The chemical problem at this site on a PIN domain-containing protein from Moraxella was a largely helical surface on which leucines, isoleucines and aromatic rings lay among glutamates, lysines and arginine. A partner had to cover the greasy side chains without stranding the charged ones away from water. The structures and binding outcomes here are all predictions, with no affinity measurement behind them.

The target sequence: MKTISIDTNILARYFLGDDIDQQEMALQLLSNYQCFVPITVILELAWVLQSYDKSKLSVIESILILSKLPTIILEHKQAVISAMRWAIEGMDIADAIHLAIAKQYDYLPLSSFDKRFINKSKSIDNAPICQTVKSLIEQ

The starting design, an 80-residue minibinder: DRLERAEEYLRILLEADRRDREDRGSPPGAMSEAYLEELREYARASGDDDLEDLVEGLLALRRGDYSDEALDRAFDDPEQ

In silico complex, binder last:
């Protein structure tokens, strides 16, 4: 089975089914190829699904089910799964993905102006370190 | 094996989502408990233990079970 790369819209058509013909085409593509999903596509997919009024839990579930689809190859799969676990505990999904990638490369702390993000990362057991920009420049 | 059944698996998910939307009035991609229960039945019938563990974890989370066991089921990847 040949490996190709797919973009966000293919996954959105498959999961949302708002265009029946395109949903069927997406299913056929996903059935006949191993499909590489870049981490940037996961980030965009999370944003797209949230824009369709899906609950945060449903978006997380979609990404986890995606990770188990037999023809899907996720870039940084372990980081994506870690991000979804932190998101269940209250972290914003995009923030969690950013933090998981930073952790994957051990390029920590993650710097941010967002105090809510920093406070959330501190409240979650074993979450990687985030710091304010002010804290980092005053070291 | 799983690759040979890829279309079957993908169609099970698609049809479960359509039943959520059309029969139960859910928004697109809701992945309700009924959706997850259909997926669990498929995982058991096909002998897909990894999928079954994921779905058991997701059902537990929806029911308010945030124990380490439920989280480990939902987020563990035994192939790592």
């Amino acid at each position: 089975m040949k490996t190709i790369s797919i973009d966000t819209n293919i996954l959105a058509r498959y999961f949302l089914g708002d265009d029946i013909d395109q949903q069927e085409m997406a299913l056929q593509l996903l059935s006949n190829y191993q499909c590489f999903v870049p981490i940037t596509v996961i980030l965009e997919l999370a944003w797209v699904l949230q824009s369709y009024d899906k609950s945060k839990l449903s978006v997380i579930e979609s990404i986890l089910i995606l990770s188990k689809l037999p023809t899907i190859i996720l870039e940084h799969k372990q980081a994506v799964i870690s991000a979804m676990r932190w998101a269940i505990e209250g972290m914003d999904i995009a923030d969690a993905i950013h933090l998981a990638i930073a952790k994957q490369y051990d390029y920590l702390p993650l710097s941010s102006f967002d105090k809510r993000f920093i406070n959330k990362s501190k409240s979650i057991d074993n979450a990687p370190i985030c710091q304010t920009v002010k804290s980092l420049i005053e070291q | 094996d799983r690759l040979e059944r890829a279309e079957e698996y993908l169609r099970i998910l698609l049809e479960a989502d359509r039943r959520d939307r059309e029969d139960r009035g859910s928004p697109p991609g809701a992945m309700s408990e009924a959706y997850l229960e259909e997926l669990r039945e498929y995982a058991r019938a096909s002998g897909d233990d990894d999928l079954e563990d994921l779905v058991e974890g997701l059902l537990a989370l929806r029911r308010g079970d945030y124990s380490d066991e439920a989280l480990d089921r939902a987020f563990d990847d035994p192939e790592q």

## Design 1: D77S

When introduced into the starting binder, D77S had essentially no effect on predicted binding. Asp77, in the binder's last loop, had formed a salt bridge with target Lys77 and packed against target Ile81, whereas serine only grazed target Gln78. The ion pair was apparently worth little, perhaps because water competed for both charges. The starting design remained the running best.

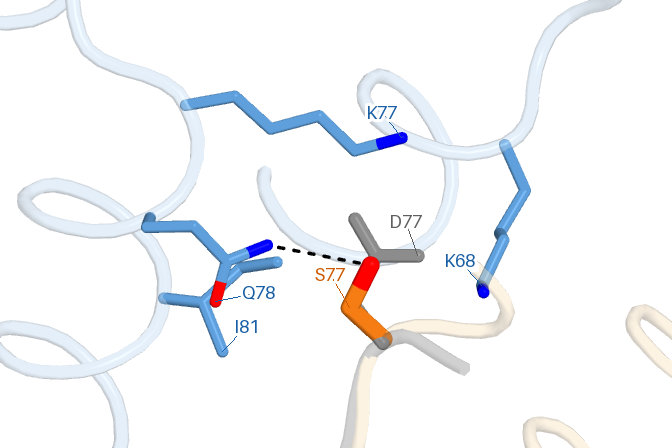
D77S beside target Lys68, Lys77, Gln78 and Ile81, with the old side chain gray, the new one orange and target residues blue. Here and below, any dashes link polar atoms that lie close in one sampled model; the description keeps to bonds found in a majority of the models.

## Design 2: R2P and D72R

Adding R2P and D72R left the expected binding about the same. In binder helix 1, Arg2 had rested on target Pro70, which the proline only brushed. In helix 4, Asp72 had paired with target Arg85, and its replacement found no steady partner. New contacts elsewhere, including a backbone hydrogen bond between binder Gly29 and target Leu16, may have offset these losses. Neither substitution was kept.

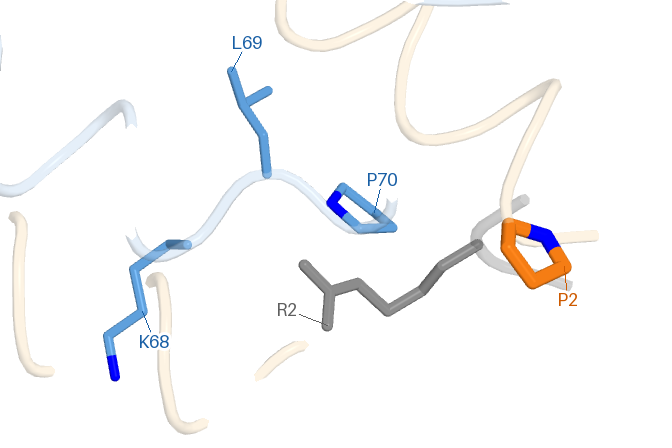
R2P near target Lys68, Leu69 and Pro70.

## Design 3: F75Y

F75Y was predicted to be strongly affinity-reducing. Phe75, on binder helix 4, had lain against target Leu64, Ile81, Met84, Arg85 and Ile88, and tyrosine held only Leu64 and Ile81. A hydroxyl needs both room and a hydrogen-bond partner, and this mostly nonpolar patch probably accommodated it poorly. Phenylalanine stayed.

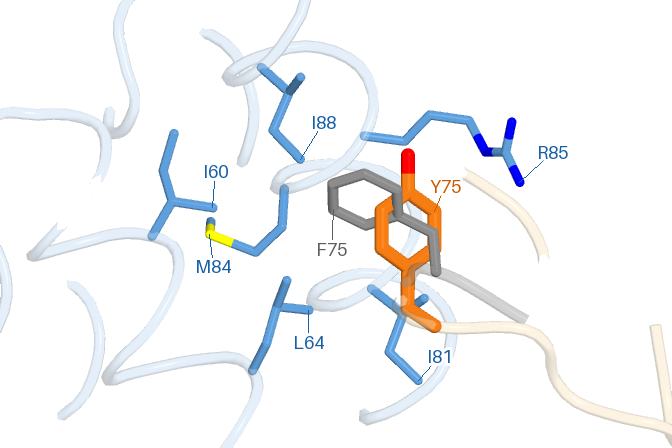
F75Y with target Ile60, Leu64, Ile81, Met84, Arg85 and Ile88.

## Design 4: D77W

Under D77W, the modelled interface became weaker. The binder gave up its salt bridge to target Lys77, and the indole settled on target Leu64, Ile81, Arg85 and Ile88, the surface used by binder Phe75. The pose shifted, and binder Gly29 and Ala30 lost their backbone hydrogen bonds to target Lys54 and Ser58. Since serine had been tolerated here, bulk was a likelier cause than the missing charge. The substitution was dropped.

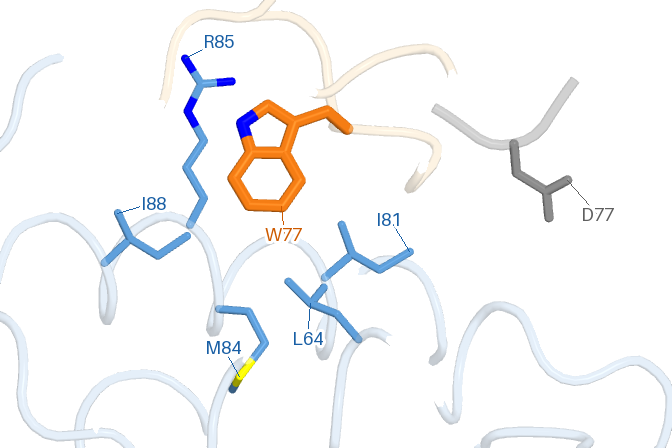
D77W with target Leu64, Ile81, Met84, Arg85 and Ile88, the old binder laid onto the new pose.

## Design 5: L3A

Once L3A was in the sequence, predicted affinity was higher. Leu3, on binder helix 1, had only skimmed target Met1, Gln34, Pro70 and Thr71, and alanine was similarly aloof. The gain appeared next door, where binder Arg2 now packed on target Met1 and Gln34 and hydrogen-bonded to the latter. Trimming an underused side chain may have let the helix end settle differently. This became the running best.

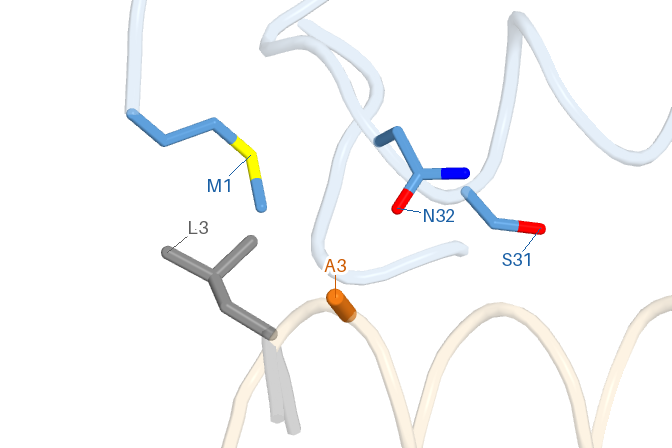
L3A near target Met1, Ser31 and Asn32, the old binder laid onto the new pose.

## Design 6: A3D and A30K

Introduced together, A3D and A30K impaired predicted binding. Both alanines had made only glancing contact. Binder Asp3 now packed on target Met1 and Thr71 and made a backbone hydrogen bond to target Ser31, while Lys30, in the binder's first loop, reached target Asp53. However, binder Arg2 lost its hold on target Met1 and Gln34. That could account for the decline, though the effects of the substitutions could not be separated. Both were discarded.

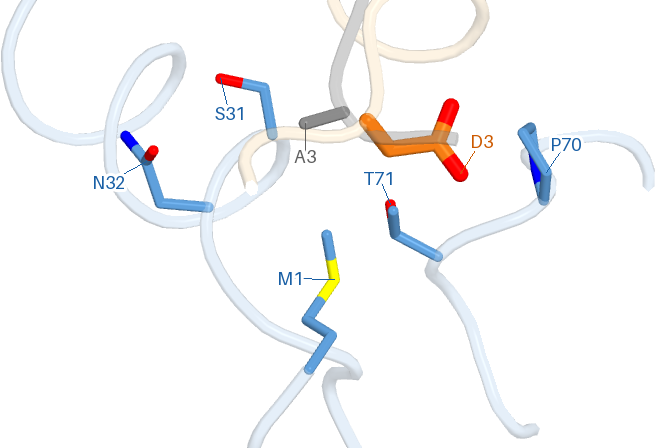
A3D with target Met1, Ser31, Asn32, Pro70 and Thr71.

## Design 7: E7L and L54F

Adding E7L and L54F made the expected binding much weaker. On binder helix 1, Leu7 kept the glutamate's contact with target Leu27 and added target Ser31. On helix 3, Phe54 met target Leu64, Ile65 and Lys68, just as leucine had. Binder Arg2 lost packing on target Met1, Gln34 and Thr71, but the local contacts did not explain so large a fall or assign it to either substitution. The running best stood.

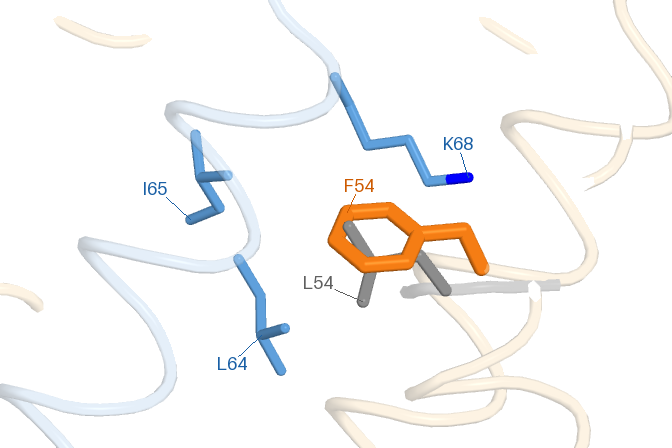
L54F against target Leu64, Ile65 and Lys68.

## Design 8: A30I

A30I came out as affinity-reducing in the prediction. Binder Ala30 had lain lightly by target Lys54, while isoleucine packed on target Tyr14 and Phe15. On either side of it, binder Gly29 lost its backbone hydrogen bond to target Lys54, and binder Met31 left target Ser62. The branched side chain may have bought its hydrophobic contact by pulling the loop out of place. Alanine was retained.

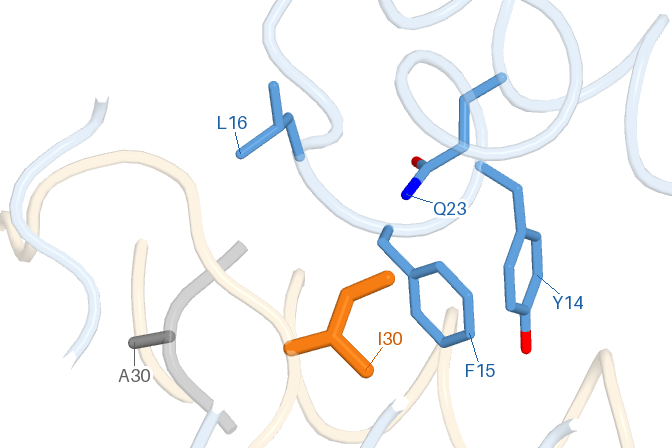
A30I with target Tyr14, Phe15, Leu16 and Gln23, the old binder laid onto the new pose.

## Design 9: L58F

Under L58F, the computed interface became far weaker. Leu58, on binder helix 3, had packed on target Glu61 and Ile65. The ring touched target Leu57, Ile60, Glu61 and Leu64 but abandoned Ile65. Its wider reach evidently did not make up for that, which suggested that leucine's particular fit against Ile65 mattered. The substitution was not kept.

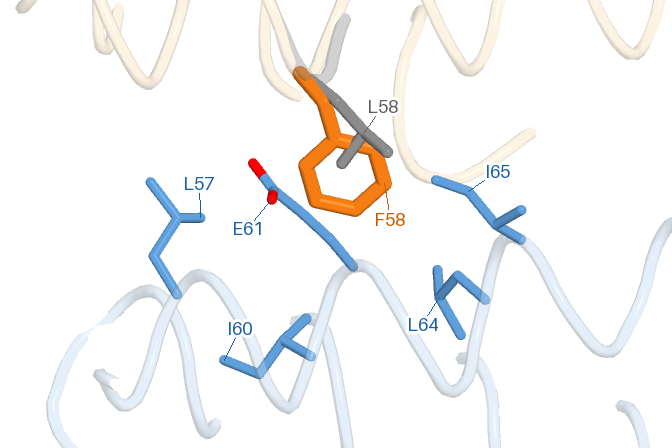
L58F among target Leu57, Ile60, Glu61, Leu64 and Ile65.

## Design 10: M31V

Once M31V was in place, predicted affinity was about unchanged. Valine preserved this binder loop residue's packing on target Glu61, Ser62 and Ile65. Its backbone gained a hydrogen bond to target Ser58 as binder Gly29 lost one to target Lys54, plausibly an even trade. A shorter nonpolar side chain seemed sufficient, but the running best kept methionine.

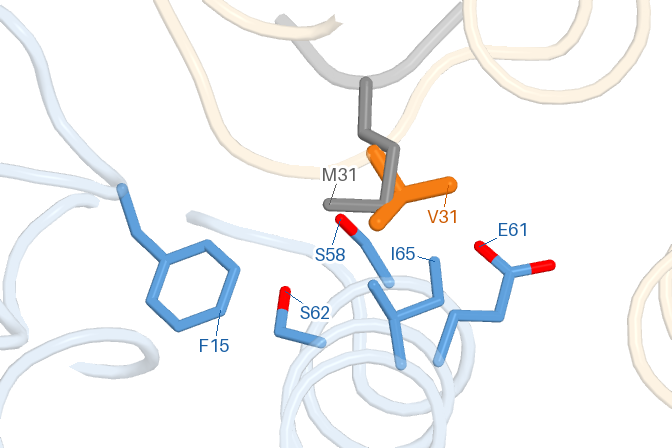
M31V with target Phe15, Ser58, Glu61, Ser62 and Ile65.

## Design 11: F75K

When introduced into the running best, F75K severely impaired predicted binding. Binder Phe75 had covered target Ile60, Leu64, Ile81, Met84, Arg85 and Ile88, whereas lysine scarcely reached target Gln78 and Ile81. A positive charge would be costly to bury there, especially beside an arginine. As with tyrosine, the patch appeared to resist a polar tip, and phenylalanine stayed.

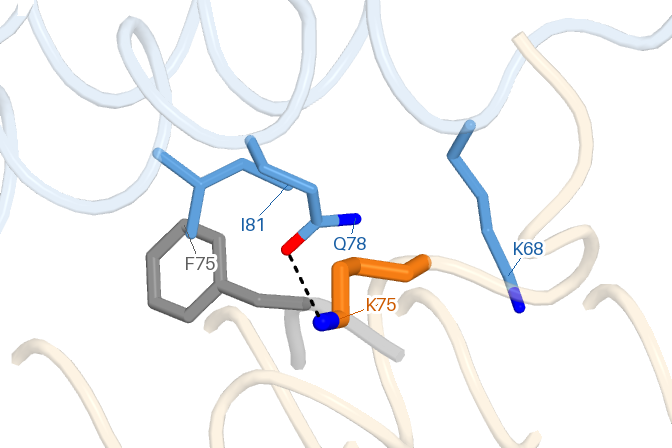
F75K near target Lys68, Gln78 and Ile81, the old binder laid onto the new pose.

## Design 12: L13F

Adding L13F made the expected binding tighter. In the running best, Leu13 on binder helix 1 had packed on target Tyr14 and Phe15, and phenylalanine kept the same partners. A ring may have matched those aromatic neighbors better, although the contacts alone did not establish why it helped. The gain came despite binder Arg5 and Ala6 leaving target Pro70. This became the running best, carrying L3A and L13F.

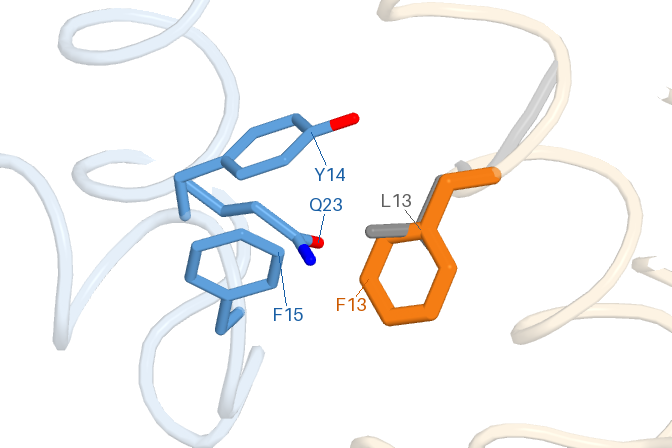
L13F with target Tyr14, Phe15 and Gln23.

## Design 13: E41R

E41R was predicted to be roughly affinity-neutral. At this position on binder helix 2, neither glutamate nor arginine made steady contact with the target, so the charge reversal presumably had little to act on. It was not carried forward.

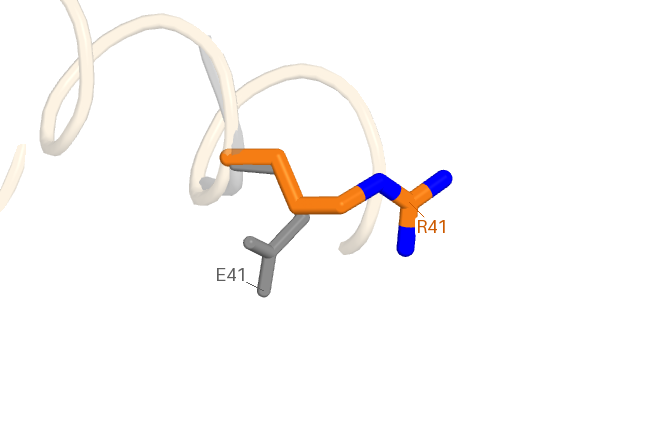
E41R, with no target residue close enough to be drawn.

## Design 14: L54F and Y66R

Under L54F and Y66R, the modelled interface became stronger. Binder Phe54 again took over leucine's contacts with target Leu64, Ile65 and Lys68. In the loop after helix 3, binder Arg66 packed on target Ile88, which tyrosine had only grazed; an arginine can lay its methylenes on a nonpolar surface while keeping its charge in water. Neither substitution was tested alone, and L54F had accompanied a large loss in design 7, so the credit belonged to the pair in this background. Both joined the running best.

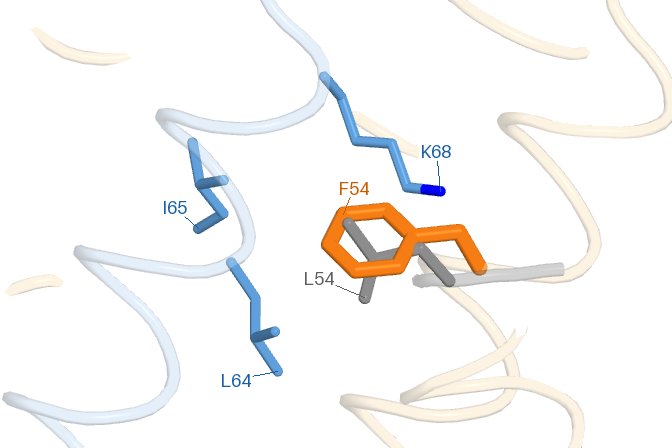
L54F beside target Leu64, Ile65 and Lys68.

## Design 15: L58N

Once L58N was in the sequence, predicted affinity was much lower. Binder Leu58 had packed on target Ile65, while asparagine lost that contact and only skirted target Glu61 and Leu64. Although close to leucine in size, it probably made a poor cover for a hydrophobic surface because of its polar amide. Leucine was retained.

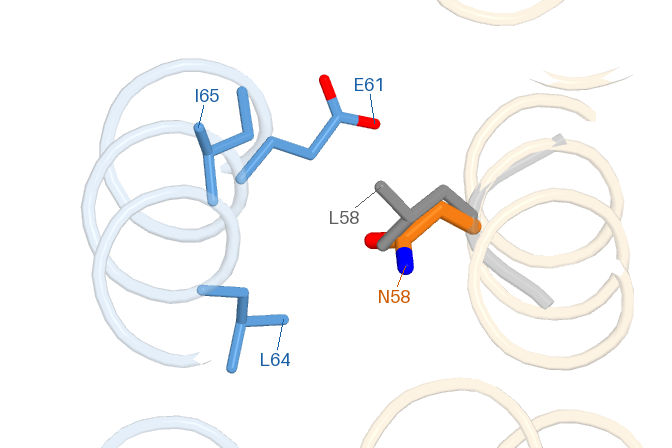
L58N with target Glu61, Leu64 and Ile65.

## Design 16: L58R

When introduced into the binder, L58R sharply impaired predicted binding. The arginine formed a salt bridge with target Glu61 but surrendered leucine's packing on target Ile65, and binder Met31 also left Ile65. Aromatic, amide and charged replacements at position 58 had now all lost that contact and fared badly, suggesting that it was worth more than the new ion pair. The substitution was dropped.

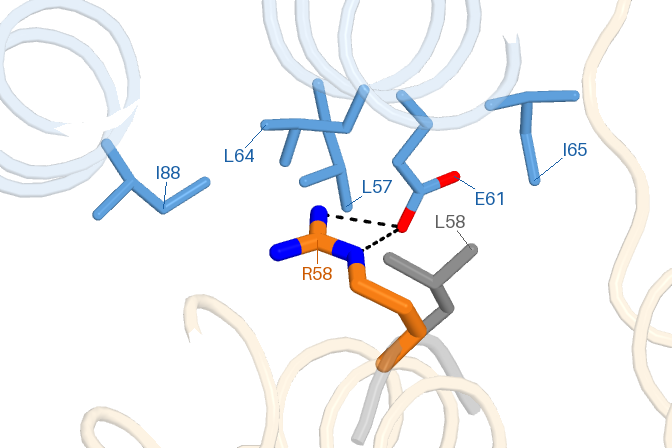
L58R with target Leu57, Glu61, Leu64, Ile65 and Ile88.

## The overall best design

Design 14, carrying L3A, L13F, L54F and Y66R, finished as the best. It was predicted to bind far better than the starting design, with a confidently modelled interface.

Its sequence: DRAERAEEYLRIFLEADRRDREDRGSPPGAMSEAYLEELREYARASGDDDLEDFVEGLLALRRGDRSDEALDRAFDDPEQ

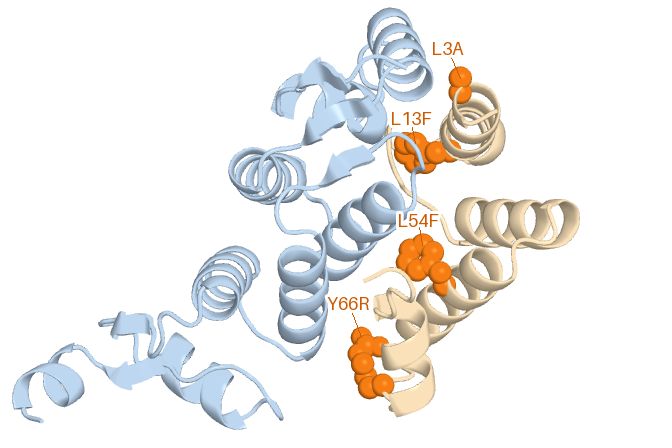
The whole final complex, with the target pale blue, the binder pale orange and side chains that differ from the start as orange spheres.

## What the target wanted

Above all, the predictions favored well-fitted nonpolar side chains at two binder positions: Phe75 on the patch around target Leu64, Ile81, Met84 and Ile88, and Leu58 against target Ile65. On binder helix 1, they favored phenylalanine at 13, beside target Tyr14 and Phe15, and a small residue at 3, with Arg2 reaching target Gln34. Binder Leu10 and Leu14 also packed on target Tyr14 and Leu27, but were never varied. Phe54 and Arg66 were favored as a pair, and either methionine or valine served at binder position 31.

The binder's salt bridges from positions 72 and 77 seemed dispensable, although the former was removed only alongside another substitution. The predictions argued against polar groups at binder positions 58 and 75, an aromatic ring at 58, and bulky hydrophobic additions at loop positions 30 and 77, where new contacts came at the expense of existing ones.